A site built almost wholly from helices poses a problem of mixed chemistry. Here small patches of hydrocarbon lie among glutamates, glutamines and basic side chains, so a binder has to cover nonpolar surface without stranding polar groups away from water. The target is a DinB-like domain-containing protein from Bacillales, and the binder is a nanobody. All structures and all changes in binding described here come from calculation, not from measurement.

Target sequence: MNAFFYKQFEITRGQLLQEVGGISSDIVDVQPEGFNNTIHWHVGHVLTVTEQFLFGFPKASTHLPEEYLQLFGNGTKPADWSGEVPSVEELVLQLKDQLVRMKDISDDFLAQPLAQPFHGLQTHGELASLSLSHESNHLGQLHAIKLVATRTGLHK

Starting nanobody: QVQLQESGGGLEQPGGSLRLSCATSGVILSNYDFGWYRQAPGKQRELVATFLSNGKALYADFVEGRFTISRDNAKNTVYLQMNGLRPEDTAVYYCHAERYNTKRSSVESYWGQGTQVTVSS

A model of the two together, with the target as the first chain:
Amino acid sequence: MNAFFYKQFEITRGQLLQEVGGISSDIVDVQPEGFNNTIHWHVGHVLTVTEQFLFGFPKASTHLPEEYLQLFGNGTKPADWSGEVPSVEELVLQLKDQLVRMKDISDDFLAQPLAQPFHGLQTHGELASLSLSHESNHLGQLHAIKLVATRTGLHK
Amino acid sequence: QVQLQESGGGLEQPGGSLRLSCATSGVILSNYDFGWYRQAPGKQRELVATFLSNGKALYADFVEGRFTISRDNAKNTVYLQMNGLRPEDTAVYYCHAERYNTKRSSVESYWGQGTQVTVSS
């Protein structure tokens, strides 16, 4: 991945990790009124969807546990969780590892066509750009949840 | 200006121990997340352990309690104590430091040159 493009992932992931760092275990599983998900879910969702888009799309990556798709994939929600759910700390470690693995994605691979177009996107590089936008969107939602959960507790 | 220098690698027997050191300059250690990564021939670089700026240590599952990451602020050094070494631990080990700067919306990321760990089979 060229240095300019990788820097964008590094900045966005760095913001996500900073937002999650220092969050009390008491609030990571809070779902504030008006929100569909939790901080814990958004962290897992970014990890899982980024893995799907950047590492072997459309074939499933084997680097993460298969059950992450059922826990954090599109259309999932915390209310449906059963069994073991990885901690935010475990997900943070996997997010740091994933960012380093992104650096090894070659520019030649990113220029290759997708096996089939995805939402009008035609190359792995275009899909990687969508993945960056997707992460930024969920980072914003996570930030909003954090503000509401923290300020509601402090003001009351 | 930030520099990281690893040392303490070498050849060891299975079940043996090594202590890796990452000497730092140009940083206040408590402002950075530190990590040890490793890369075996033909494999991707993988996170072994991280020491977060808030003092929390996290480990990859394959460590299985055998390694300990630590930070000595007085010596500006981060360590990886490696016990119970196995042949699959054979790799180049890299020290990594990172910090997100919220005011500049930027990421600082620094790598050392690596130190070879070889565990005989």

Residues are numbered sequentially along each chain, not by an antibody convention. In the starting model, the nanobody's CDR3 meets the target helix running from Glu10 to Gln18, while its CDR2 and framework lie along the helix that carries Glu89, Leu93, Lys96 and Val100. Each mutant is made from the best design so far and compared with it.

The first mutant changes Thr102 to Ser and Glu108 to Asp, both in CDR3, and predicted binding is improved. Each side chain loses a carbon but keeps its functional group. Thr102 only grazes the target's Gln18, Ser102 has no lasting contact, and position 108 has none before or after. The contacts do not explain the gain, and neither mutation can be credited alone. Both are carried forward.

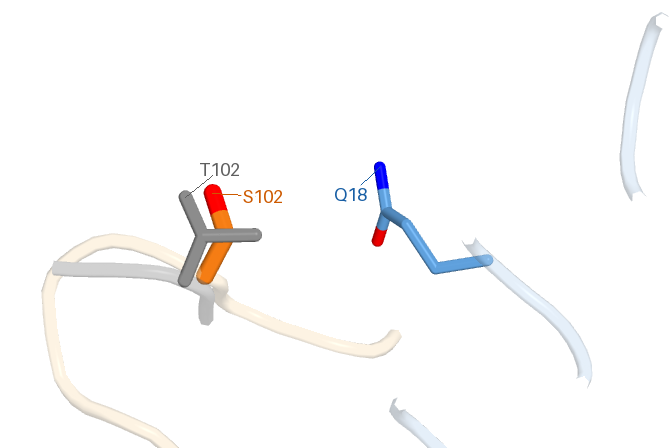
Thr102 to Ser near the target's Gln18, with the old side chain in gray, the new one in orange and the target in blue. The close-ups each come from a single predicted structure, whose polar contacts are dashed; the text goes by what most predictions agree on, which may be fewer bonds.

Changing Tyr100 to Phe in CDR3 leaves predicted binding essentially unchanged. Both rings rest against the target's Gly14, Gln15 and Gln18. Glycine has no side chain, so it leaves a shallow opening on a helix that can suit a flat ring. Phenylalanine is tyrosine without the hydroxyl, which therefore seems dispensable. The best design so far keeps Tyr100.

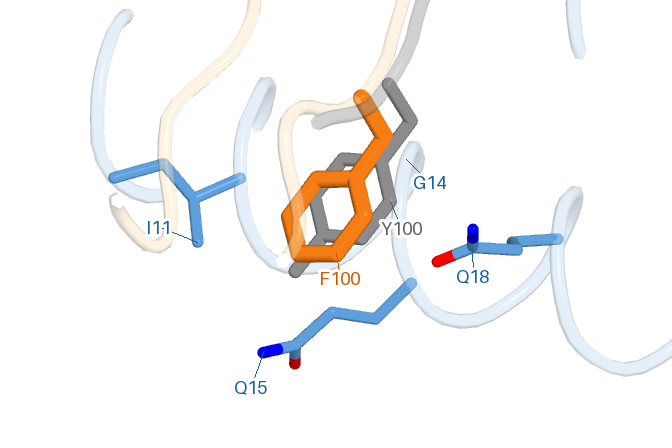
Tyr100 to Phe, with the target's Ile11, Gly14, Gln15 and Gln18.

Leu58 to Ile, in CDR2, is strongly disfavored by the calculation. The leucine lies against the target's Glu89 and Leu93, whereas the mutant cannot be placed on the target with confidence. Isoleucine has the same atoms but branches closer to the backbone. Without a reliable model, we cannot tell whether that shape is responsible. Leu58 stays.

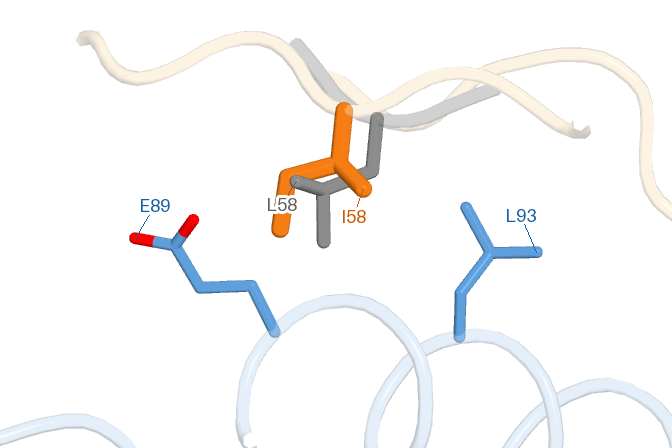
Leu58 to Ile, with the target's Glu89 and Leu93.

With Ser105 changed to Met in CDR3, predicted binding improves. The serine makes only glancing contact with the target's Ile11, and the methionine reaches both Ile11 and Gln15, though still lightly. A longer, flexible, nonpolar side chain may cover a little more surface at the edge of the site. Met105 joins the best design so far.

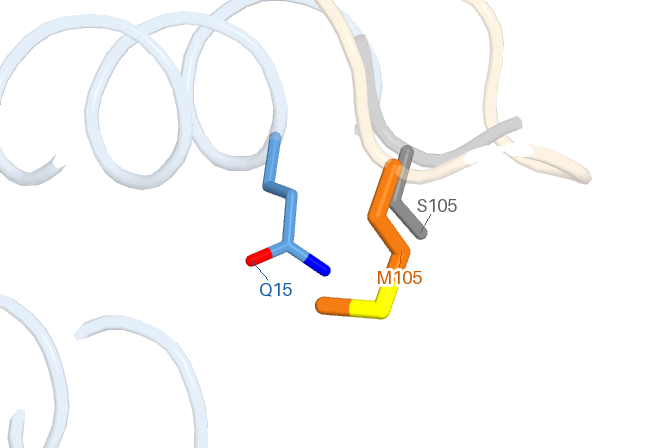
Ser105 to Met beside the target's Gln15.

Next, Leu58 to Arg in CDR2 is combined with Val107 to Lys in CDR3, and predicted binding is greatly reduced. Beforehand, Leu58 contacts the target's Glu89 and Leu93, and Val107 lies against its Glu10. Afterward there is no dependable model of the complex. Positive charges near glutamates look attractive on paper, but a glutamate also has a hydrocarbon stem, and the nonpolar residues may be using that. Either mutation could cause the loss, and neither is kept.

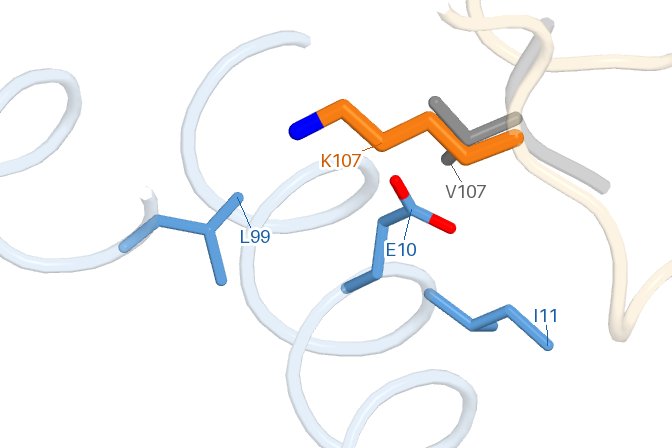
Val107 to Lys, with the mutant laid onto the earlier design's pose beside the target's Glu10, Ile11 and Leu99.

Leu58 to Ile is tried again, now with Met105 present, and the calculation again disfavors it heavily. The leucine's contacts with the target's Glu89 and Leu93 once more give way to an uncertain placement. Met105 does not alter the result, and the leucine is retained.

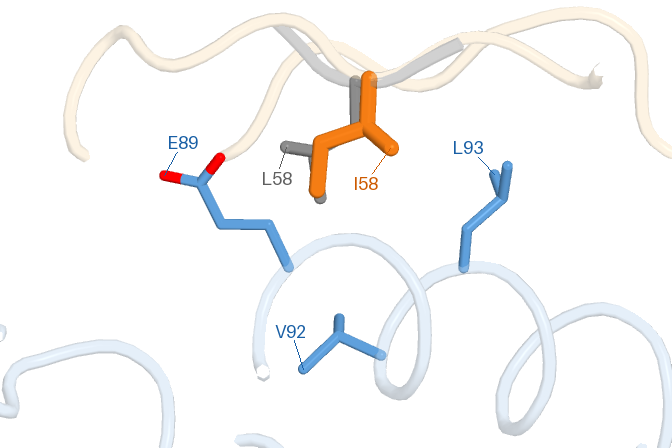
Leu58 to Ile, with the target's Glu89, Val92 and Leu93.

When Tyr100 is changed to Val, predicted binding is sharply reduced. In the best design so far, the tyrosine covers the target's Gly14, Gln15 and Gln18 and hydrogen bonds to Gln15. The mutant has no trustworthy bound arrangement. Since phenylalanine manages without the hydroxyl, the likelier problem is the missing ring: valine is nonpolar but probably too short to span this patch. Tyr100 remains.

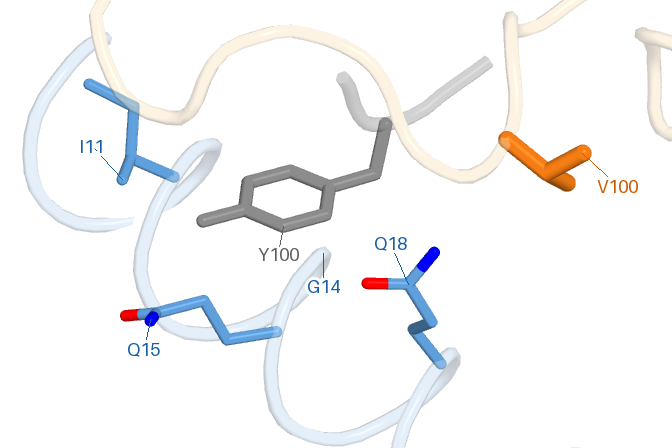
Tyr100 to Val, with the mutant laid onto the earlier design's pose beside the target's Ile11, Gly14, Gln15 and Gln18.

Glu98 to Tyr, at the base of CDR3, also brings a large reduction in predicted binding. The glutamate forms a salt bridge with the target's Lys96, while the mutant's position on the target is unresolved. Tyrosine removes the negative charge and adds bulk, and either could plausibly upset the fit. The mutation is dropped.

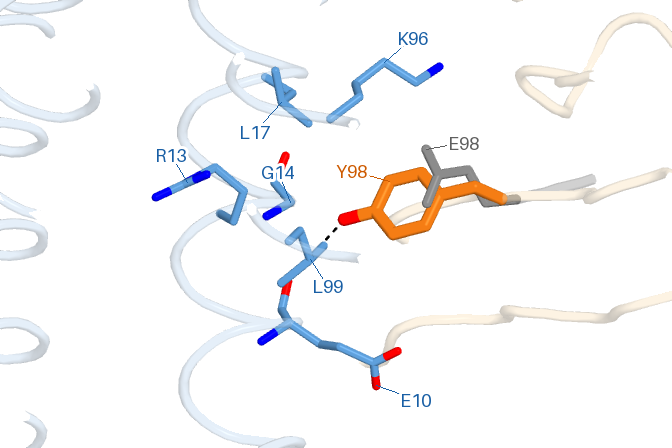
Glu98 to Tyr, with the target's Glu10, Arg13, Gly14, Leu17, Lys96 and Leu99.

The calculation strongly disfavors Ser109 to Tyr in CDR3. The serine only brushes the target's Glu10, yet replacing it leaves no convincing model of the complex. So slight a contact hardly explains the loss. Perhaps a large ring crowds the interface or disturbs the loop. Ser109 is kept.

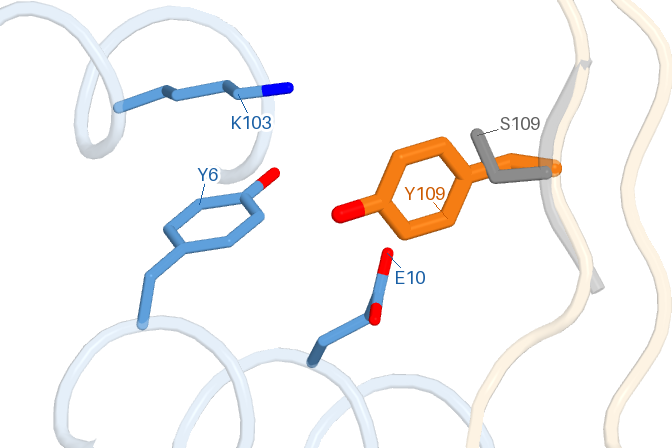
Ser109 to Tyr, with the mutant laid onto the earlier design's pose beside the target's Tyr6, Glu10 and Lys103.

Changing Tyr59 to Thr in CDR2 improves predicted binding. Both residues make only marginal contact with the target's Leu93, so the contacts offer no explanation. The smaller side chain might act indirectly, through the strand that also carries the nanobody's Leu58. Thr59 is carried forward.

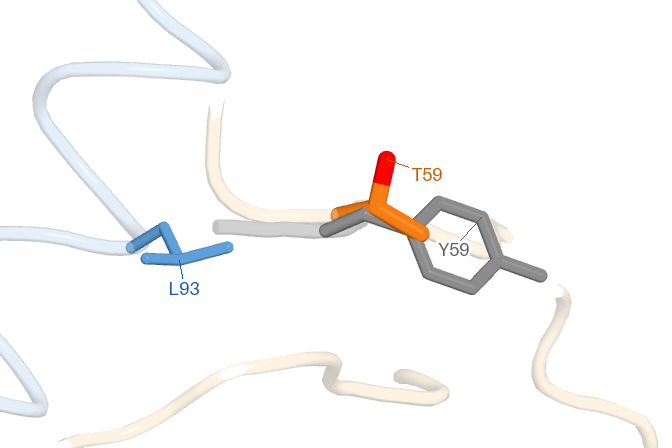
Tyr59 to Thr near the target's Leu93.

A mutant with Thr59 to Ser and Glu98 to Gln has reduced predicted binding. Position 59 keeps its light touch on the target's Leu93. Gln98 loses the salt bridge to Lys96 and merely skims the target's Leu99, while the nanobody's Tyr100 gains a hydrogen bond involving backbone with Gln18. Glutamine is close to glutamate in shape but neutral, so the lost charge is the natural suspect, consistent with Glu98 to Tyr. A contribution from Ser59 cannot be excluded, and neither mutation is kept.

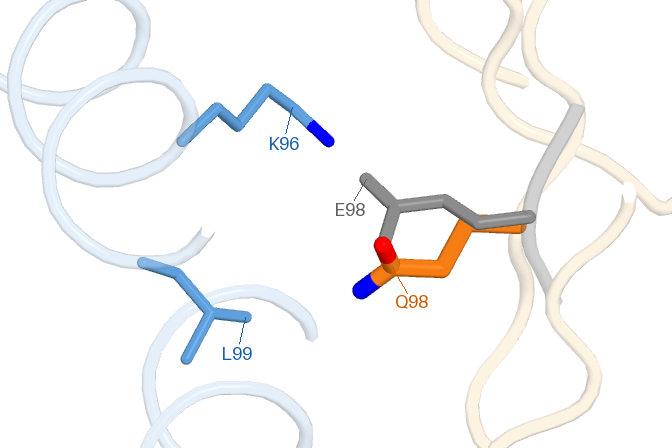
Glu98 to Gln, with the target's Lys96 and Leu99.

Tyr100 to Met together with Val107 to Lys reduces predicted binding severely. The ring over the target's Gly14, Gln15 and Gln18 and the valine against its Glu10 are both removed, and no reliable complex emerges. Methionine lacks a flat face, and lysine puts a charge at a nonpolar position, but their effects cannot be separated. The best design so far stands.

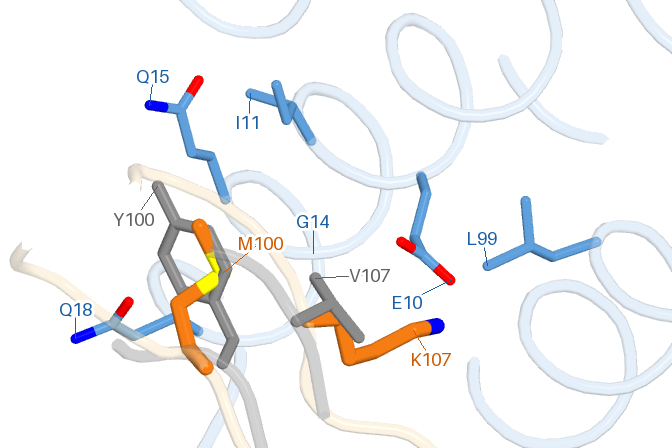
Tyr100 to Met and Val107 to Lys, with the target's Glu10, Ile11, Gly14, Gln15, Gln18 and Leu99.

The pairing of Ser102 to Lys with Val107 to Asp is heavily disfavored by the calculation. Lys102 makes fuller contact with the target's Gln18 than the serine does, but Asp107 places a negative charge close to Glu10. Repulsion is a reasonable inference. However, both mutants containing Lys107 also fare badly, so the common cause may be exchanging valine for any charged residue. Position 107 is never changed alone, which keeps this tentative. Both mutations are discarded.

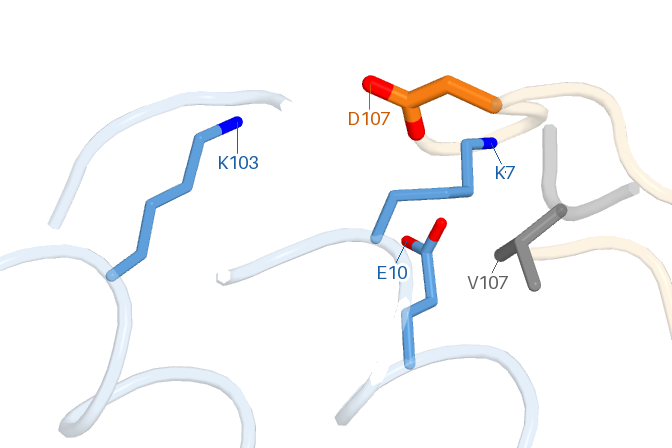
Val107 to Asp, with the old binder laid onto the new pose beside the target's Lys7, Glu10 and Lys103.

With Thr59 changed to Val and Tyr100 to Ser, predicted binding is much reduced. The mutant cannot be positioned with any certainty. Thr59 has only a faint contact with the target's Leu93 to lose, whereas Tyr100 spans Gly14, Gln15 and Gln18. Removing the ring is the likelier cause, given Tyr100 to Val, although Val59 is not tested separately. Neither is retained.

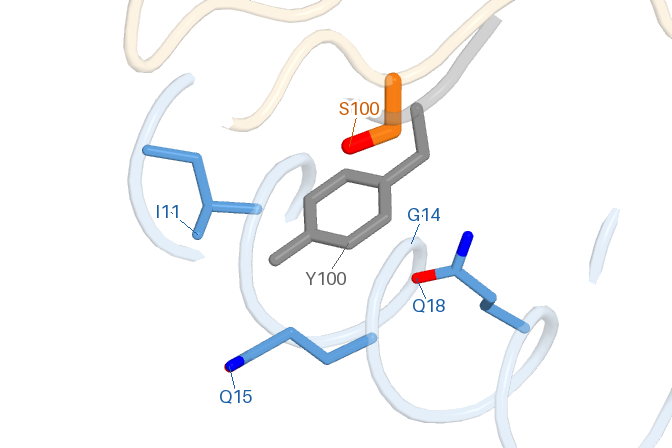
Tyr100 to Ser, with the mutant laid onto the earlier design's pose beside the target's Ile11, Gly14, Gln15 and Gln18.

Tyr100 to His likewise gives a large reduction in predicted binding. Histidine still lies against the target's Gly14 and Gln18 and makes a backbone-mediated hydrogen bond with Gln18, but the contact with Gln15 is lost. Aromaticity alone appears insufficient, since this smaller, more polar ring covers less of the helix. The tyrosine stays.

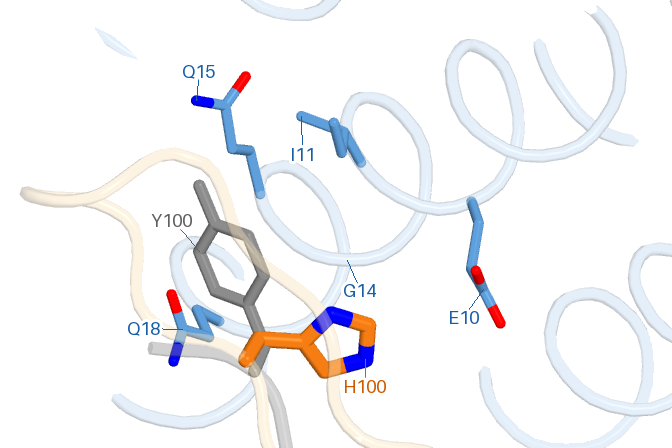
Tyr100 to His, with the target's Glu10, Ile11, Gly14, Gln15 and Gln18.

Combining Leu58 to Ile with Tyr100 to Phe is favored by the calculation. Ile58 contacts the target's Glu89 and Leu93, where Leu58 in the best design so far contacts only Glu89. Phe100 preserves the ring's contacts with Gly14, Gln15 and Gln18, and the nanobody's Met105 now settles against Gln15. Recall that Ile58 alone is strongly disfavored twice and Phe100 alone is neutral, in each case before Thr59 is present. The neighboring threonine or the pairing itself may make the difference, but the contacts do not settle it. Both mutations are kept.

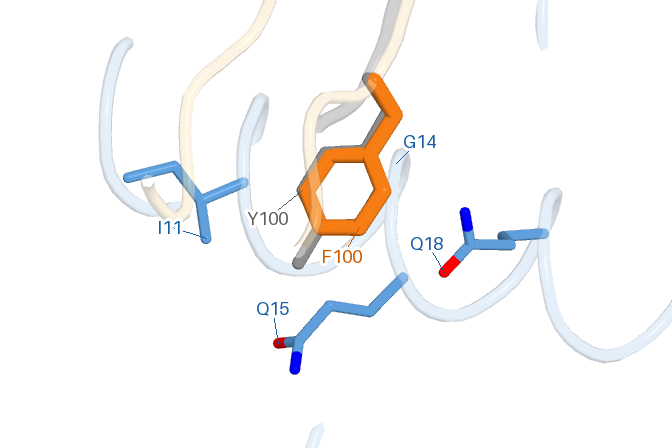
Tyr100 to Phe, with the target's Ile11, Gly14, Gln15 and Gln18.

This mutant is the best design overall. It differs from the start by Ile58, Thr59, Phe100, Ser102, Met105 and Asp108. Its predicted binding is greatly improved over the starting nanobody's, and its interface is modelled with confidence.

Final nanobody: QVQLQESGGGLEQPGGSLRLSCATSGVILSNYDFGWYRQAPGKQRELVATFLSNGKAITADFVEGRFTISRDNAKNTVYLQMNGLRPEDTAVYYCHAERFNSKRMSVDSYWGQGTQVTVSS

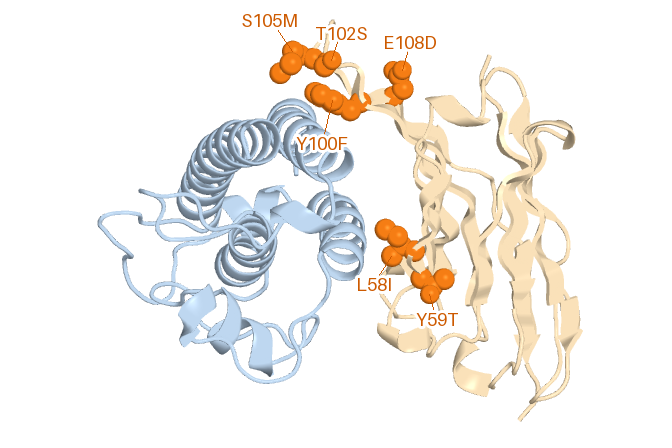
The whole final complex, with the target in pale blue, the binder in pale orange and the side chains that differ from the start as orange spheres.

Against this target, the predictions favor a six-membered aromatic ring at binder position 100, lying over the target's Gly14, Gln15 and Gln18, with no need for a hydroxyl. They favor an acid at 98 to pair with the target's Lys96 and methionine at 105 beside Gln15. More tentatively, they favor valine at 107 against Glu10. Position 58 suits an aliphatic side chain against Glu89 and Leu93, with the choice of leucine or isoleucine apparently depending on context. Thr59, and Ser102 with Asp108, are favored for reasons the contacts do not reveal.

The modelled interface also rests on binder residues that are never varied. Asp33 and Lys56 form salt bridges with the target's Lys96 and Glu89, Leu47 lies against Leu93 and Asp97, and Tyr37 and Trp111 cover Val100. The predictions argue against smaller or nonaromatic residues at 100, losing the charge at 98 and a bulky ring at 109. With less certainty, because these are seen only in paired mutations, they also argue against charged side chains at 58 and 107.